The target was an anti-sigma factor antagonist from Planctomycetota.

Target sequence: MGSLTLTTRTEGNAVILTASGDVDLSGSPLLRQELKKHAGKKIVVDLSAVPYMDSSGLATLVEAMQTSRKGGGQLFLCALGDRVRSIFSIAKLESVFKIVPSVEAALAG

Starting binder: MSEELIEKLLEKLKKFFKAQQKEDIKRLAENLDEEEKKRLIKRYDRFMERFFKLLEEIYEEELD

Predicted structure:
Amino acid sequence: MGSLTLTTRTEGNAVILTASGDVDLSGSPLLRQELKKHAGKKIVVDLSAVPYMDSSGLATLVEAMQTSRKGGGQLFLCALGDRVRSIFSIAKLESVFKIVPSVEAALAG
Amino acid sequence: MSEELIEKLLEKLKKFFKAQQKEDIKRLAENLDEEEKKRLIKRYDRFMERFFKLLEEIYEEELD
Repeated sequence: MGSLTLTTRTEGNAVILTASGDVDLSGSPLLRQELKKHAGKKIVVDLSAVPYMDSSGLATLVEAMQTSRKGGGQLFLCALGDRVRSIFSIAKLESVFKIVPSVEAALAG
Repeated sequence: MSEELIEKLLEKLKKFFKAQQKEDIKRLAENLDEEEKKRLIKRYDRFMERFFKLLEEIYEEELD
């Protein structure tokens, strides 16, 4: 179990946020700040190294998705592990988000 | 989705996420005194309240 770290890079018009570690109450503010910073752009959140997410993480992504819709941006989530995908399924949010298998798929969208 | 189905879904999710929250607080508050623990719980409760308001809005818009 580790603190959340984020790295950010730009590819064309898209901002790629790569998350590593848990997206919980301690880590979600960092993620929220980065998502807010790039509101209005195409944002791709790579969750491949995120083994755990709780309701604070999910709420952070829901907020970002609504902000994206209002601001003309896009939000893609990619590479969800099984445990994280489970929480989206339980909340019936899998179809609400643009969830794709890879960053490459998100960039093609 | 009818208002009744949305309410049942939200109730089910509240139980699930409250249980998850209890486990998270237990770990995070392991070295906190009672006042610090109370502030942590209060912070979680406010966050959860906001989260369920957002979910309700989404369910009414996205799951018709």

Every structure and binding effect described here was predicted by computation, and none was measured.

## Trial 1

Binder phenylalanine 17 was changed to histidine, and methionine 48 to threonine. Phe17, in the first helix, had rested on the target's Ser55, Leu58 and Ile87, while Met48, in the second, grazed Ser55. Predicted binding moved downward from the reference (the best design so far, here the starting binder). No reliable pose emerged. Histidine may have been too polar for this largely greasy patch.

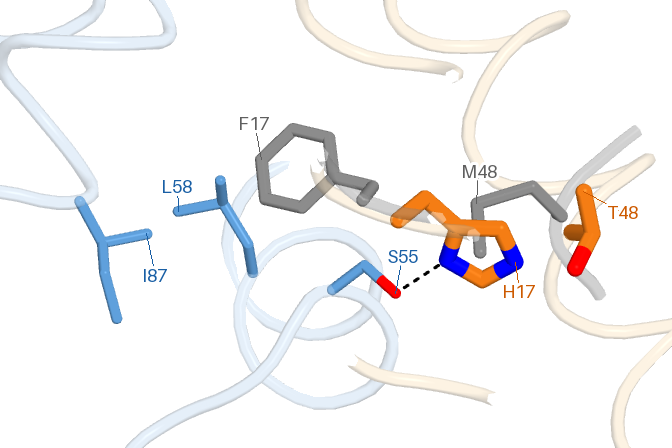
Phenylalanine 17 to histidine and methionine 48 to threonine, with old side chains gray, new ones orange, and target Ser55, Leu58 and Ile87 blue. In every panel, a dashed line is a polar contact in that particular model; the description keeps to bonds found in a majority of the models.

## Trial 2

Glutamine 20 became glutamate, and arginine 43 became leucine. Gln20 had hydrogen-bonded to target Tyr52 and touched Asp54; Arg43 lay against target Leu25. The pair greatly weakened predicted binding and left the pose uncertain. A negative charge beside Asp54 was a plausible cause.

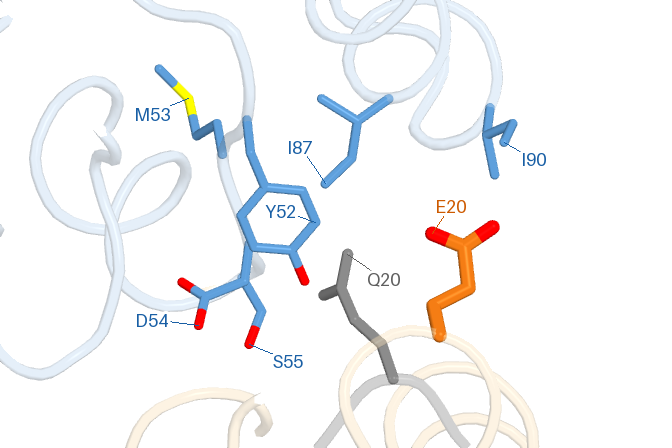
Glutamine 20 to glutamate, overlaid on the earlier pose, near target Tyr52, Met53 and Asp54.

## Trial 3

Phenylalanine 17 went to threonine and arginine 43 to lysine, testing their contacts with the target's Ser55, Leu58, Ile87 and Leu25. The complex was predicted to form about as readily, and the reference stayed. Thr17 reached only Ser55, Lys43 had no lasting partner, and binder Gln20 left Tyr52, while binder Leu54 gained target Glu63. Apparently neither original side chain was essential.

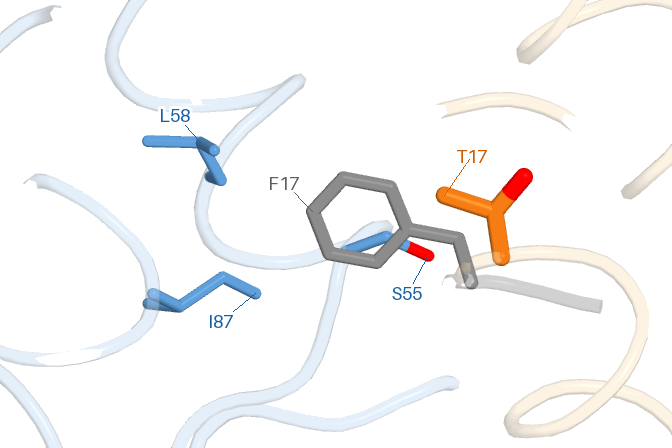
Phenylalanine 17 to threonine, with target Ser55, Leu58 and Ile87.

## Trial 4

Phenylalanine 17, on that same patch, became tyrosine, and glutamate 57, which brushed target Gln66, became proline. Per the model, binding fell, and no dependable pose was found. Proline could have disrupted the second helix, or the added hydroxyl could have fitted poorly.

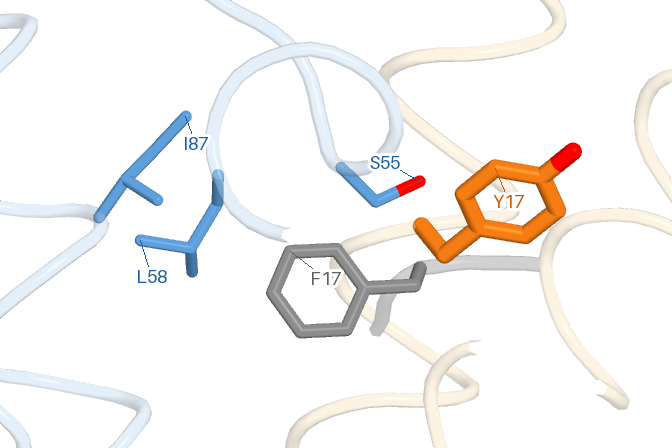
Phenylalanine 17 to tyrosine, with target Ser55, Leu58 and Ile87.

## Trial 5

Arginine 50 was changed to tyrosine, and isoleucine 58 to valine. Arg50 had no regular partner, whereas Ile58 touched target Val62 and Val96. Together they strengthened predicted binding, and this became the reference. Tyr50 packed against target Glu63 and hydrogen-bonded to it, Val58 kept Val96, and binder Leu54 gained target Ala59. Putting an idle position to work probably helped, though neither mutation was tested alone.

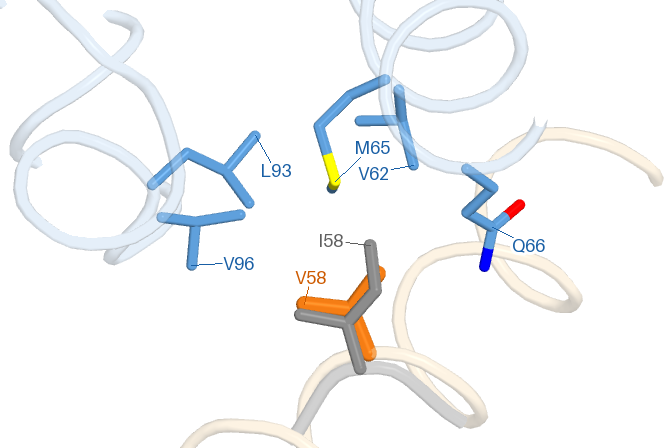
Isoleucine 58 to valine, with target Val62, Met65, Gln66 and Val96.

## Trial 6

Leucine 13 became phenylalanine, and glutamate 62 became tryptophan. Leu13 had sat on target Ile90 and Ala91; Glu62 formed a salt bridge with target Arg69 and touched Val96. The complex was expected to form less readily. Both rings kept those neighbors, but the salt bridge disappeared, as did a hydrogen bond from binder Arg43 to the target's Leu25 backbone. The extra bulk may have been awkward.

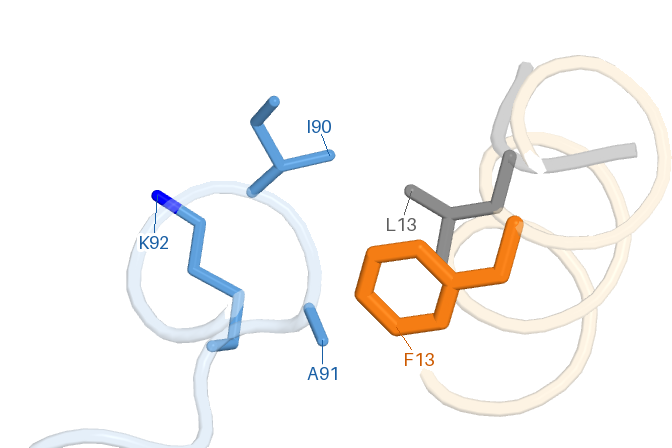
Leucine 13 to phenylalanine, with target Ile90, Ala91 and Lys92.

## Trial 7

Leucine 9, against target Lys92, went to proline, and leucine 40, just reaching target Leu25, went to methionine. Modelled binding moved downward. Both contacts survived and others appeared, although binder Phe51 lost target Ser55. Proline lacks the backbone NH a helix relies on, so it may have unsettled the first helix.

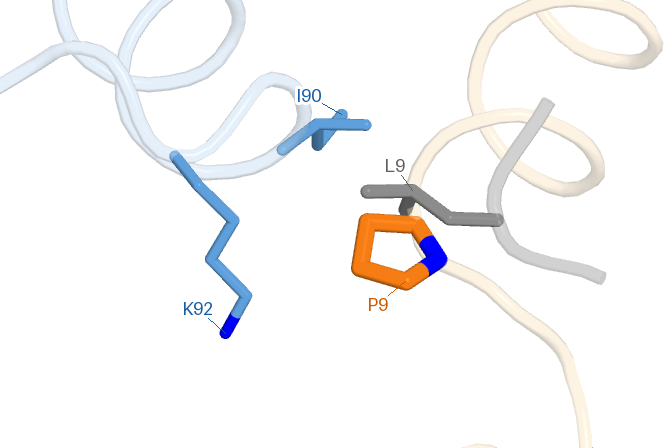
Leucine 9 to proline, with target Ile90 and Lys92.

## Trial 8

Tyrosine 44 was changed to lysine, and phenylalanine 51 to leucine. Tyr44 had touched target Leu25 and hydrogen-bonded to Asp54; Phe51 covered target Ser55, Leu58 and Ala59. Predicted binding strengthened greatly, giving a new reference. Lys44 kept Leu25 and formed a salt bridge with Asp54, Leu51 retained all its neighbors, and binder Gln20 gained a hydrogen bond to the target's Met53 backbone. The charge pairing, a better fit of the smaller leucine, or both could have been responsible.

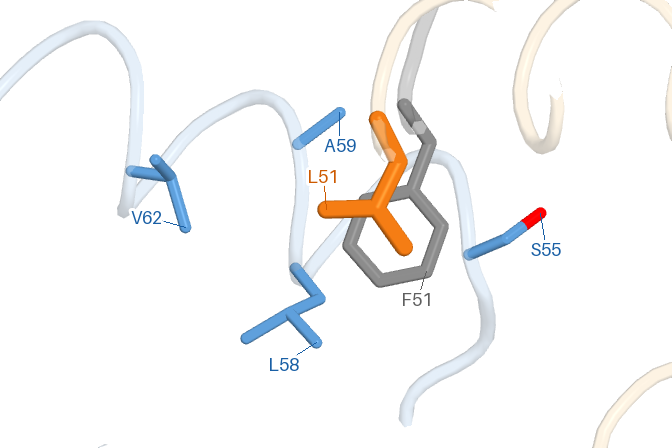
Phenylalanine 51 to leucine, with target Ser55, Leu58, Ala59 and Val62.

## Trial 9

Leucine 55 became valine, and tyrosine 59 became methionine. Leu55 had contacted target Val62 and Leu93, and Tyr59 hydrogen-bonded to the target's Ala91 backbone. The complex was predicted to form about as readily, so neither mutation was kept. Val55 only skimmed its partners and Met59 simply leaned on Ala91, suggesting a forgiving part of the interface.

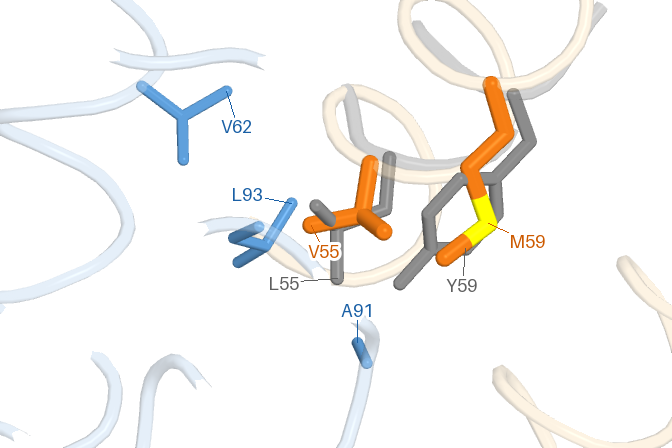
Leucine 55 to valine and tyrosine 59 to methionine, with target Val62, Ala91 and Leu93.

## Trial 10

Leucine 51 went to proline, and leucine 54 to alanine. Between them they had covered the target helix from Ser55 to Glu63. Per the model, binding dropped steeply, with no trustworthy pose. A mid-helix proline and the loss of nonpolar surface probably undermined the central packing.

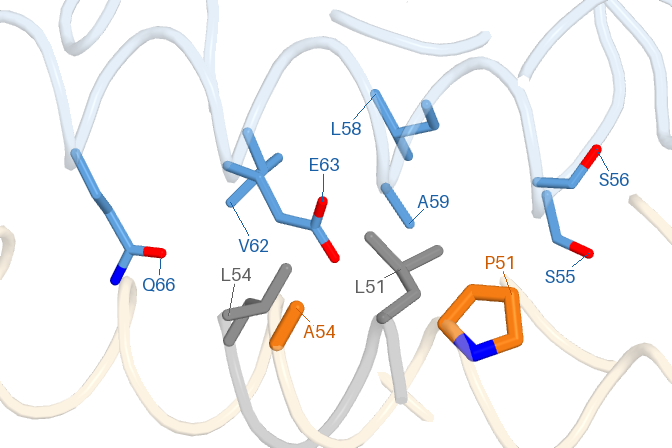
Leucine 51 to proline and leucine 54 to alanine, with target Ser55, Leu58, Ala59, Val62 and Glu63.

## Trial 11

Glutamine 20 was changed to leucine, and leucine 51 to arginine. Gln20 had hydrogen-bonded to target Tyr52 and the Met53 backbone; Leu51 sat on target Ser55, Leu58 and Ala59. This greatly weakened predicted binding and left the pose unresolved. Leucine's side chain cannot make those bonds, and arginine likely forced a charge into a nonpolar site.

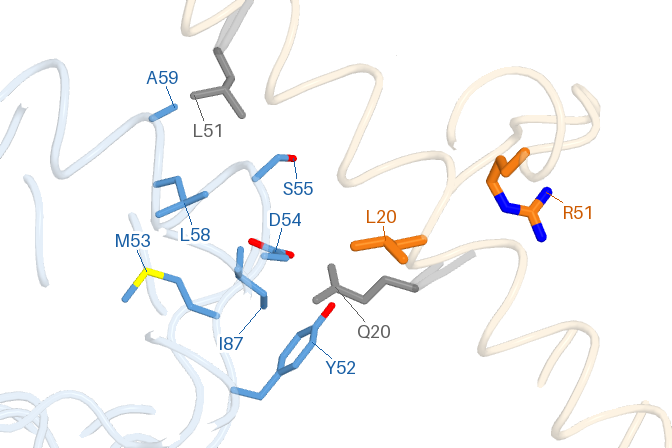
Glutamine 20 to leucine and leucine 51 to arginine, with target Tyr52, Met53, Ser55 and Leu58.

## Trial 12

Leucine 9, beside target Lys92, became isoleucine, and leucine 13, on target Ile90 and Ala91, became tyrosine. The complex was expected to form less readily. Ile9 shifted to Ala91, while Tyr13 additionally reached target Leu58, Ile87 and Leu93 and hydrogen-bonded to the Ile87 backbone. These richer contacts did not explain the decline, though this was the second setback involving a ring at 13.

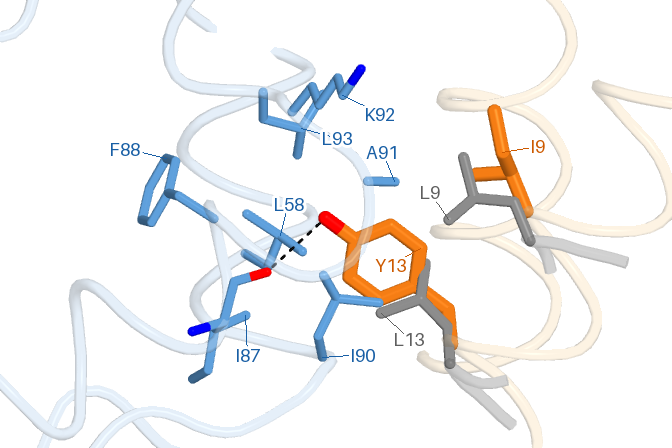
Leucine 13 to tyrosine and leucine 9 to isoleucine, with target Leu58, Ile87, Ile90, Ala91 and Leu93.

## Trial 13

Lysine 44 and glutamate 62 both went to alanine. They had formed salt bridges with target Asp54 and Arg69, respectively. Modelled binding moved neither up nor down appreciably, and the reference stayed. Both bridges vanished, although Ala44 still touched target Leu25 and binder Arg27 paired with target Asp24. Either the bridges contributed little or new contacts compensated, which hinted that Leu51 mattered in trial 8.

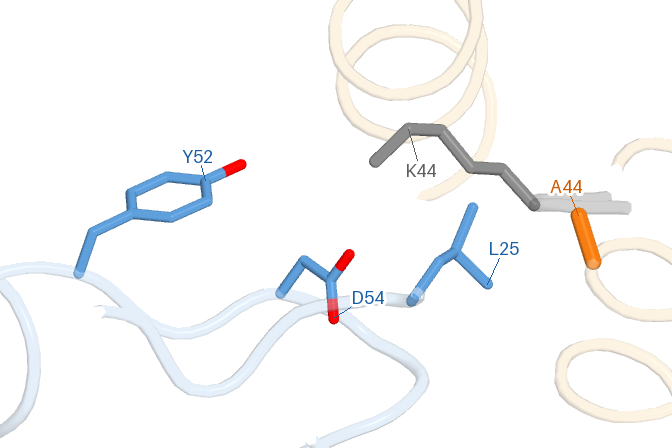
Lysine 44 to alanine, with target Leu25, Tyr52 and Asp54.

## Trial 14

Glutamine 20, bonded to target Tyr52 and Met53, became lysine, and leucine 54, on target Ala59, Val62 and Glu63, became glutamine. The effect on predicted binding was a large weakening. Lys20 lost its hydrogen bonds and approached the target's positively charged Arg83. Gln54 bonded to the Ala59 backbone but placed a polar group against Val62. Either mismatch could have been costly.

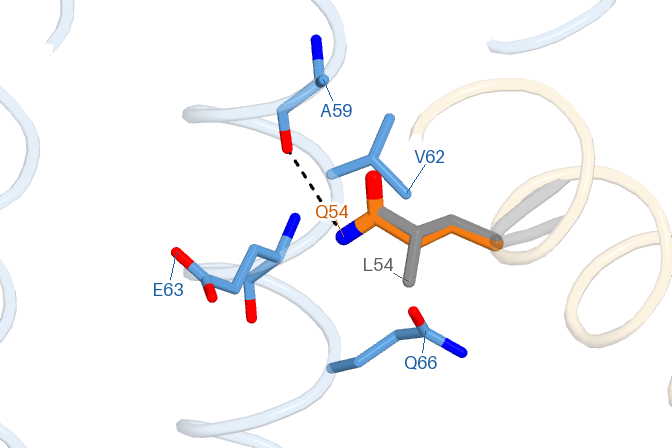
Leucine 54 to glutamine, with target Ala59, Val62, Glu63 and Gln66.

## Trial 15

Phenylalanine 47 was changed to alanine, and methionine 48 to asparagine. Phe47 had rested on target Leu25 and Ser56, and Met48 lightly touched target Ser55. The complex was predicted to form more readily, making this the reference. Ala47 kept only Ser56, Asn48 hydrogen-bonded to Ser55, and binder Phe17 lost some packing. A small residue and a polar one plausibly suited these serines better, though their contributions were not separated.

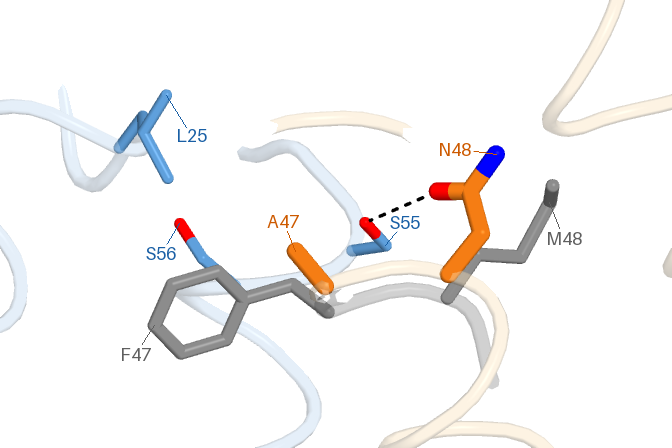
Phenylalanine 47 to alanine and methionine 48 to asparagine, with target Leu25, Ser55 and Ser56.

## Trial 16

Lysine 8, in the first helix, went to methionine, and the terminal aspartate 64 to glutamine. Neither had consistently touched the target. Per the model, binding stayed about level, and the reference stood. The replacements made no lasting contact either, which probably explained the indifference.

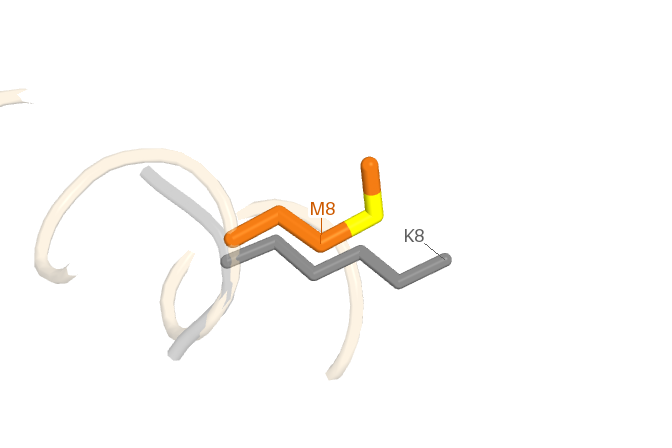
Lysine 8 to methionine, with no target residue near enough to draw.

## Trial 17

Phenylalanine 17, on target Ser55 and Ile87, became tryptophan, and leucine 54, on target Ala59 and Val62, became isoleucine. The pair weakened predicted binding. Trp17 spread onto target Asp54, while Ile54 traded Ala59 for Glu63 and Gln66. Binder Gln20 lost Asp54 and its bond to the Met53 backbone, perhaps crowded by the larger ring.

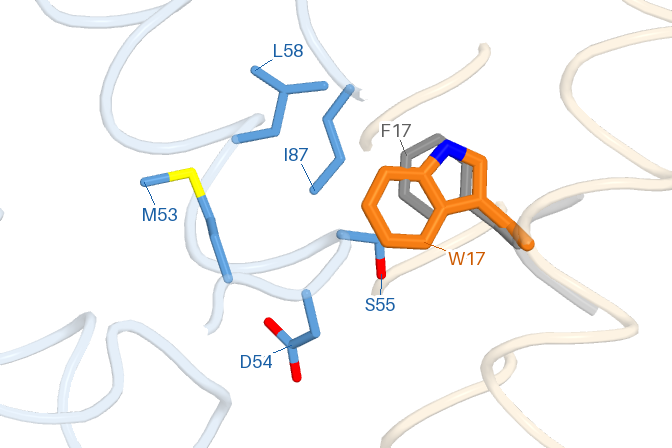
Phenylalanine 17 to tryptophan, with target Met53, Asp54, Ser55 and Ile87.

## The resulting design

The best design came from trial 15 and carried Lys44, Ala47, Asn48, Tyr50, Leu51 and Val58. Its interface was confidently modelled, and its predicted binding far exceeded the starting binder's.

Final binder: MSEELIEKLLEKLKKFFKAQQKEDIKRLAENLDEEEKKRLIKRKDRANEYLFKLLEEVYEEELD

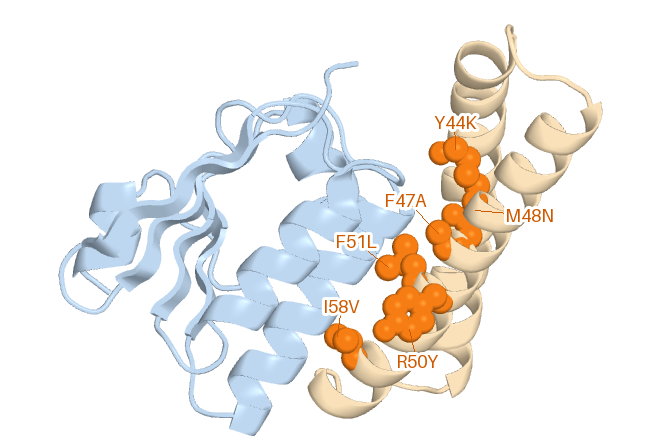
The whole final complex, with the target pale blue, the binder pale orange and the changed side chains as orange spheres.

## What the target preferred

Mutations came in pairs, so single-position preferences remained inferences. The predictions favored a moderately sized nonpolar core: binder Leu51 and Leu54 on the target's Leu58, Ala59 and Val62, with binder Leu13, Phe16 and Phe17 over its Ile87, Ile90 and Ala91.

Around that core, they favored neutral hydrogen-bonding residues: binder Gln20 at the target's Tyr52 to Asp54 loop, Asn48 at Ser55 and Tyr50 at Glu63, accompanied by smaller side chains at binder positions 47 and 58. The salt bridges from binder positions 44 and 62 looked dispensable, and 55 and 59 tolerated change.

The predictions argued against replacing Gln20, putting proline in either helix, placing charged or polar residues at 51 or 54, and using a ring at 13 or a larger one at 17.